Substitutions in a minibinder against oxidized purine nucleoside triphosphate hydrolase

The target is oxidized purine nucleoside triphosphate hydrolase: MSAPVTLCFLLRDGSAGEEVLLGLKKTGFGAGKVVGIGGHVEPGESTVAAICREVAEETSLVVGAMDLIPAGTVAFEFPAKPEWDMFTTVYLCRDFDGEAVESDEITPQWHPVAKLPHAQMWADASHWLPAFLSGERGHWRVVLNDDNETVASSNHTPPRGAVPAENTGS

The starting design is a 71-residue minibinder: SRRRRLYRRLVMPANDMEFDGPEETVERLERAKEEGDREGIFEVVAEAIEQYMVDEGWIPESYVESLRARR

The two are predicted to dock like this:
């Protein structure tokens, strides 16, 4: 059973273009990686409640349900370690309150969308994150190699009724 | 800020037939607003967002059901 996860990519206009809020993970699984803001969906919690809670806990920023933009989903499959399988719901948000503050779990960092810190992120992020940030929507399926780090394959399923965009390739 | 109206179009588009929420959902929202039930408003919006994602084919309906059954 894939673990339910949710992520929110907060966006703002910076002087050199659009920026996304990421976090340098300080503890736990993935410590030392730059990751999206979010976490597990708790029992009895909707994905929306989970992401509003996680953003507040990790960054002190406040997002409202009405300001979330549902972008899509990413299924992560780990054939060599299936207990790590995750099903992640992805939100974007441009209208939030407060200033990002470091927490015990992460150090928030604003990064230019045009220059994502892929060398410090999980390798799979390059397969789906730029697409969501460029406006693509849908479901990604990511299958990891036996090292549980590099990508064996990825697949994108666009929204129902959507015509695939010519520029969805990267 | 400038993107607030776009959110409404994606979740509850006033002029868009892509996401025509169930009559029951609209009634639940109106009832929660009338009662001043902020938690109820949040819940209805959250369910509508997840249903939108199911309708787009991004989430299996069984996945949403299993999340709700985990209480």
């Amino acid at each position: 059973m894939s673990a339910p996860v949710t992520l929110c990519f907060l966006l703002r206009d910076g002087s050199a273009g659009e920026e996304v809020l990421l976090g340098l993970k300080k503890t736990g699984f993935g410590a030392g990686k730059v990751v999206g803001i979010g976490g597990h969906v708790e029992p009895g919690e909707s994905t929306v409640a989970a992401i509003c809670r996680e953003v507040a806990e990790e960054t002190s920023l406040v997002v409202g349900a009405m300001d979330l933009i549902p972008a899509g989903t990413v299924a992560f499959e780990f054939p060599a370690k299936p207990e790590w399988d995750m099903f992640t719901t992805v939100y974007l948000c441009r209208d939030f309150d407060g200033e990002a503050v470091e927490s015990d779990e992460i150090t928030p960092q604003w990064h230019p969308v045009a220059k994502l810190p892929h060398a410090q992120m999980w390798a799979d992020a390059s397969h789906w994150l730029p697409a969501f940030l460029s406006g693509e929507r849908g479901h990604w399926r990511v299958v990891l190699n036996d090292d549980n780090e590099t990508v064996a394959s990825s697949n994108h399923t666009p929204p129902r009724g959507a015509v695939p965009a010519e520029n969805t390739g990267s | 800020s400038r993107r607030r109206r776009l959110y409404r179009r994606l979740v509850m588009p006033a002029n868009d037939m892509e996401f025509d929420g169930p009559e029951e959902t609209v009634e639940r929202l109106e009832r929660a607003k009338e009662e001043g039930d902020r938690e109820g408003i949040f819940e209805v919006v959250a369910e509508a967002i997840e249903q939108y994602m199911v309708d787009e084919g991004w989430i299996p309906e069984s996945y949403v059901e299993s999340l709700r059954a985990r209480r």

Every structure and binding effect described here is computed, not measured.

Would you expect W58F + E65F to improve or spoil binding to the target? It seems to do neither in the prediction. In a binder loop, W58 lies against target P70, A71, G72, R137, G138 and P159. The smaller phenylalanine lets go of P70 and R137 but keeps the rest, along with a hydrogen bond from its backbone to target T73, which may be enough. Binder position 65, in helix 4, has no lasting contact either way. The starting sequence remains the working design.

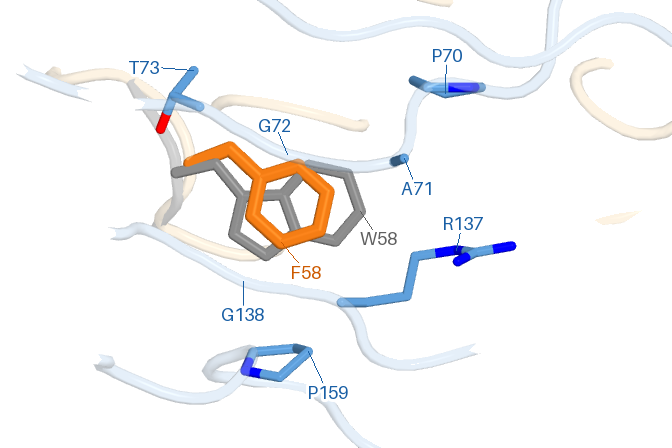
W58F, with the old side chain gray, the new one orange, and target P70, A71, G72, T73, R137, G138 and P159 blue. The close-ups each come from a single predicted structure, whose polar contacts are dashed; only those that persist from model to model count as bonds in the text.

Is predicted binding preserved, improved or reduced following E50I? It is preserved. In binder helix 3, E50 rests on target S46 and hydrogen-bonds to both the side chain and backbone of T47. Isoleucine cannot form those bonds and simply leans on T47 as the binder shifts, so they appear dispensable. The substitution is not kept.

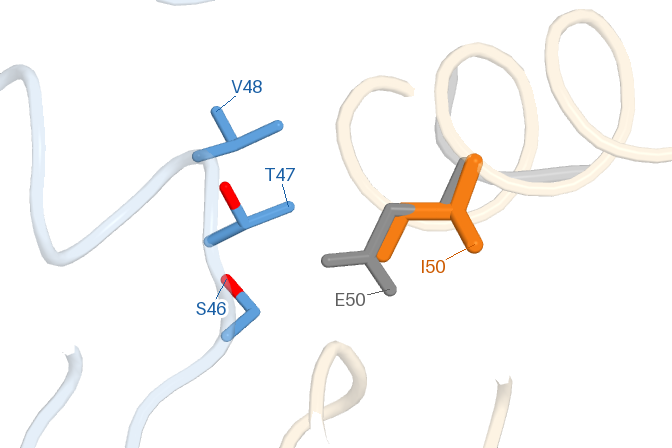
E50I beside target S46, T47 and V48.

What verdict would you give R2K + E50Y? Neutral; predicted binding is flat. The tyrosine touches target T47 and retains the hydrogen bond to its backbone, again with the binder repositioned. In helix 1, where binder R2 has no stable contact, lysine only grazes target D67 and D95. The working design is unchanged.

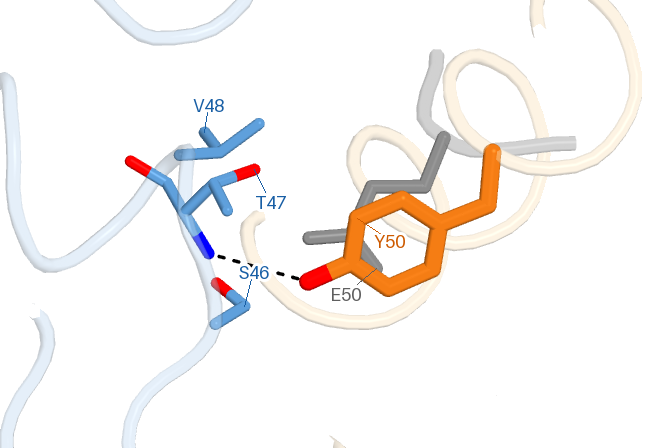
E50Y beside target S46, T47 and V48.

Does F19L + I49M tend to improve or spoil binding? It is predicted to improve it. Binder loop position 19 makes no regular contact before or after. In helix 3, I49 meets target V48, P70 and Y91, whereas the longer, more flexible methionine meets L68 and Y91. The binder resettles: its E56 gains a hydrogen bond to the backbone of target R160, its W58 backbone bonds to target H139, and its I59 reaches target F87, while its E50 loses its bonds to target T47. This candidate cannot tell us which substitution matters, and both enter the working design.

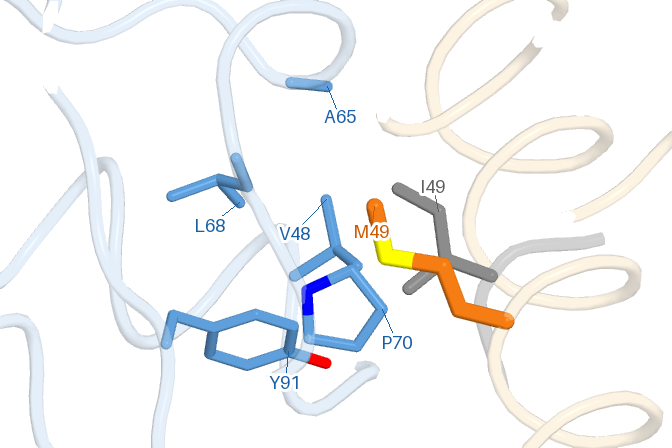
I49M among target V48, A65, L68, P70 and Y91.

Following Y63F, is binding preserved, improved or reduced? Reduced, by prediction. In binder helix 4, Y63 sits against target M1 and F87 and hydrogen-bonds to the backbone of S2. Phenylalanine keeps the ring contacts and adds target P4, but lacks the hydroxyl for that bond, a likely cause of the decline. Binder R70 also slips off target M1. The tyrosine stays.

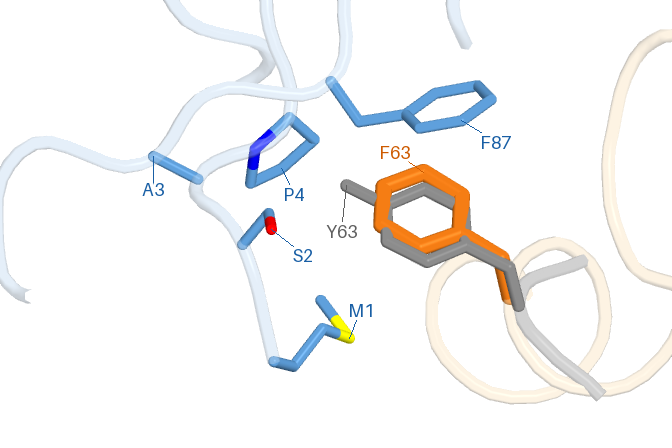
Y63F with target M1, S2, A3, P4 and F87.

How would you judge Y63V? Unfavourable; modelled binding goes down. The short valine reaches only target F87, giving up M1 and the bond to S2. The binder moves, and its S66, L67 and R70 all part from target M1, suggesting that tyrosine helps hold the target's N-terminus against helix 4. This candidate is set aside.

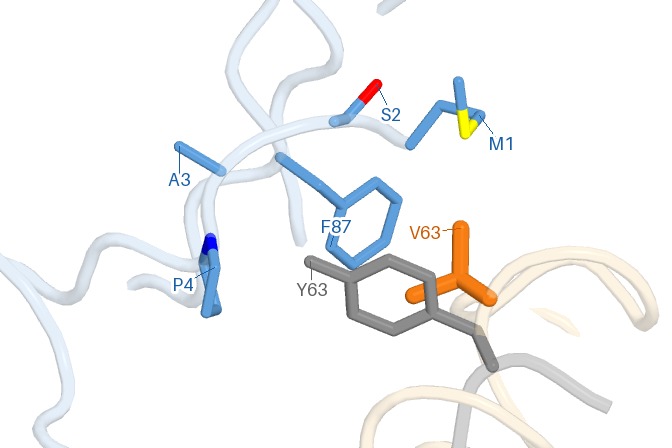
Y63V with target M1, S2, A3, P4 and F87.

Can you tell whether R70L helps or spoils binding? It is predicted to spoil it. Near the end of binder helix 4, R70 lies along target M1 and P4 and hydrogen-bonds to the backbone of V41. Leucine retains only the main-chain bond to target G44. Arginine probably suits the site because it combines a long nonpolar stem with a tip that donates hydrogen bonds, and it stays.

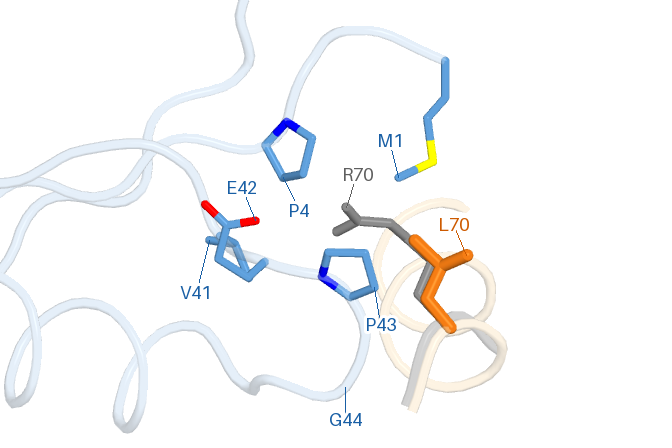
R70L near target M1, P4, V41, E42, P43 and G44.

Does R70E leave binding preserved, improved or reduced? Computed binding is reduced. Glutamate holds none of arginine's contacts, not even the bond to target G44, and binder L67 loses target M1. A carboxylate cannot donate a hydrogen bond to a backbone carbonyl, a limitation shared with leucine's side chain that may explain both results. The working design keeps R70.

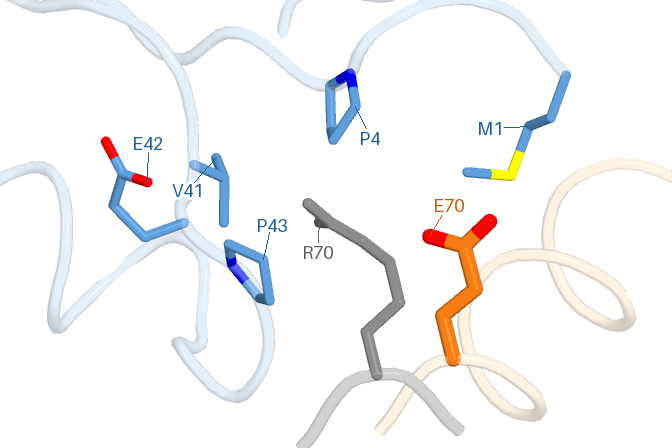
R70E near target M1, P4, V41, E42 and P43.

What is your verdict on N15K? Neutral; expected binding stays level. Binder N15, in a loop, has no consistent partner. Lysine forms a salt bridge with target D67, rests on M66 and pairs with the M66 backbone. These new contacts do not explain the flat result, though exposed salt bridges often gain little over contact with water. The substitution is not adopted.

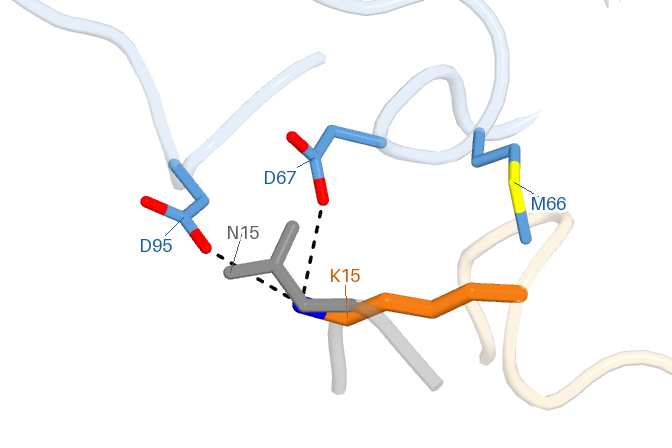
N15K near target M66, D67 and D95, with the old binder laid onto the new pose.

Is L67V likely to improve binding or spoil it? It is predicted to spoil it badly. In binder helix 4, L67 nestles against target M1 and P4, while valine, a carbon shorter, holds neither. The binder shifts, its S66 and R70 lose target M1, and its E56 loses a hydrogen bond to target R160. Reach seems to matter here, and valine's poorer fit to helices may add to the cost. Leucine is retained.

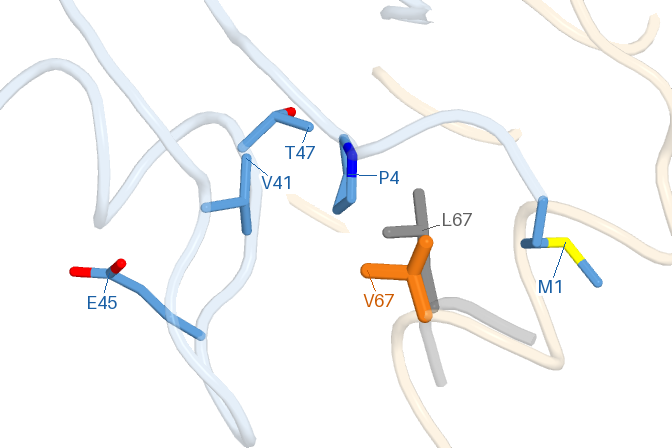
L67V with target M1, P4, V41, E45 and T47.

After I59E + Y63A, is binding preserved, improved or reduced? Greatly reduced, in the prediction. In the working design, loop residue I59 and helix residue Y63 both cover target F87, and Y63 also engages target M1 and S2. This candidate cannot be placed reliably on the target, so its contacts are unknown. Adding a charge and removing a ring beside F87 plausibly disrupts a nonpolar patch, but the blame cannot be divided. Neither substitution is kept.

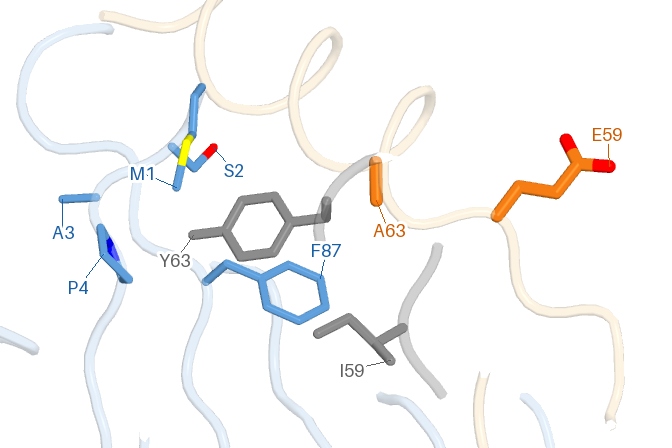
I59E + Y63A laid onto the earlier design's pose, with target M1, S2, A3, P4 and F87.

How would you rate M12F? Neutral; predicted binding hardly moves. Binder M12, in a loop, has no settled contact, and phenylalanine merely brushes target M66 and L68, perhaps too lightly to matter. The working design stands.

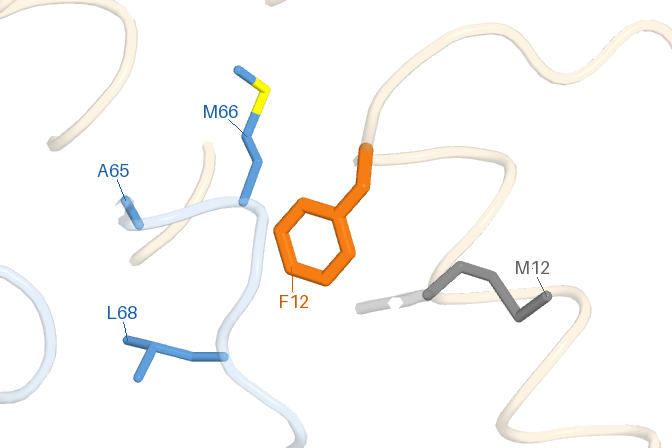
M12F near target A65, M66 and L68, with the old binder laid onto the new pose.

Would you say N15Y + Y63F tends to improve or spoil binding? It is predicted to spoil it. At binder loop position 15, tyrosine finds no lasting partner, just like asparagine. Phenylalanine at 63 again touches target M1, P4 and F87 without the hydrogen bond to S2, and binder L67 and R70 both come away from target M1. Since Y63F is unfavourable on its own, it probably accounts for this decline too. Neither substitution is carried forward.

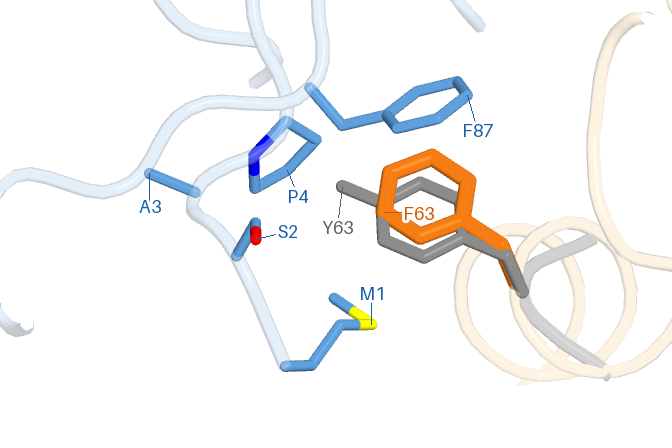
Y63F, from N15Y + Y63F, with target M1, S2, A3, P4 and F87.

Is binding preserved, improved or reduced following F42E? Modelled binding is improved. In binder helix 3, F42 contacts target V48, C52 and A65. Glutamate lies against target V48 and A49 instead, presumably through the nonpolar part of its side chain, and binder M49 picks up target P70. No new salt bridge or hydrogen bond to the target appears, so the contacts leave the gain largely unexplained. F42E joins the working design.

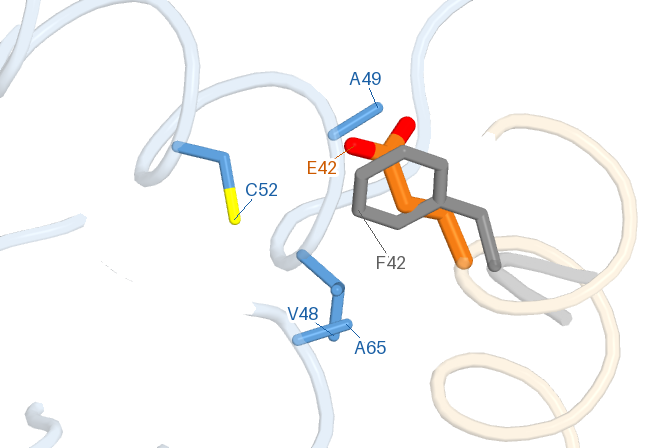
F42E among target V48, A49, C52 and A65.

What verdict does Y52M deserve? Neutral; computed binding is about the same. In binder helix 3, Y52 rests against target P70, and methionine does likewise, although binder R9 loses its salt bridge with target D67. The proline ring seems to accept either an aromatic or a flexible nonpolar neighbour. The working design keeps Y52.

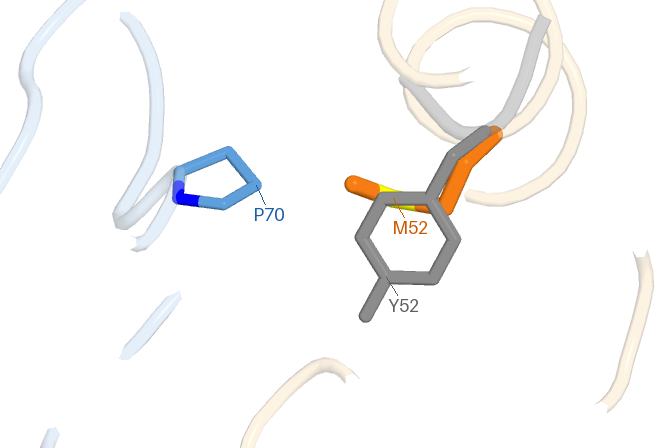
Y52M beside target P70.

Do you think M49I improves or spoils binding? In the prediction it seems to do neither. Binder M49 now touches target L68, P70 and Y91. Restoring the original isoleucine keeps P70 and Y91 but gives up L68, and binder M53 parts from target Y91. Methionine thus appears unnecessary in this setting, which cautions against crediting it with the gain from F19L + I49M. Nor does the result prove F19L responsible, because F42E is now present too. The methionine stays.

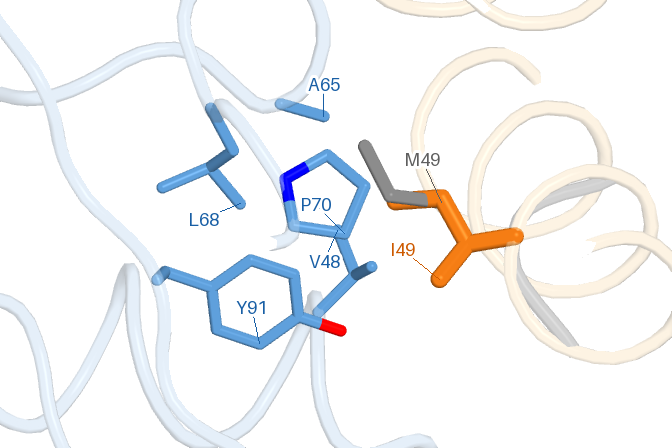
M49I among target V48, A65, L68, P70 and Y91.

The best design overall carries F19L + F42E + I49M. It is predicted to bind far better than the starting design, and its interface is modelled with confidence.

Its sequence is: SRRRRLYRRLVMPANDMELDGPEETVERLERAKEEGDREGIEEVVAEAMEQYMVDEGWIPESYVESLRARR

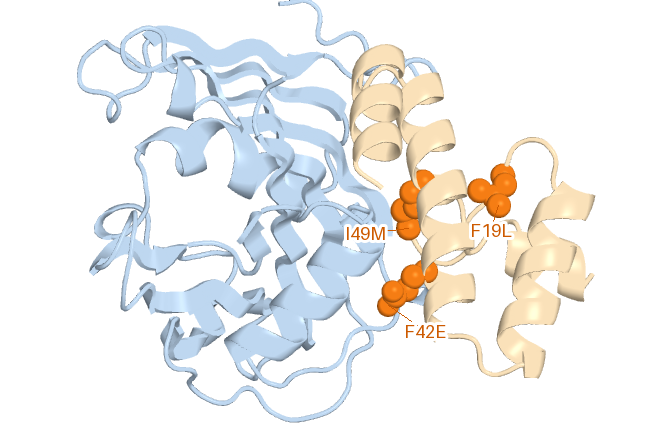
The whole final complex, with the target pale blue, the binder pale orange, and the side chains changed by F19L + F42E + I49M as orange spheres.

For this target, the predictions favor a binder whose helix 4 fits closely against the target's N-terminus. That calls for tyrosine at binder position 63, with a ring for target M1 and F87 and a hydroxyl for the S2 backbone; leucine at 67, long enough to reach target M1 and P4; and arginine at 70, able to bond to the backbone of target V41. In the preceding binder loop, nonpolar I59 and P60 cover target F87, and either tryptophan or phenylalanine serves at 58.

Along binder helix 3, the predictions favor nonpolar side chains facing target P70 and Y91, with methionine or isoleucine at 49 and tyrosine or methionine at 52. They prefer glutamate to phenylalanine at 42, for reasons that remain unclear, while position 50 tolerates quite different side chains. Extra contacts from binder positions 12 and 15 to target M66, D67 and L68 bring no evident gain. The changes to avoid are removing the hydroxyl or ring at 63, shortening 67 to valine, putting leucine or glutamate at 70, and combining a negative charge at 59 with alanine at 63.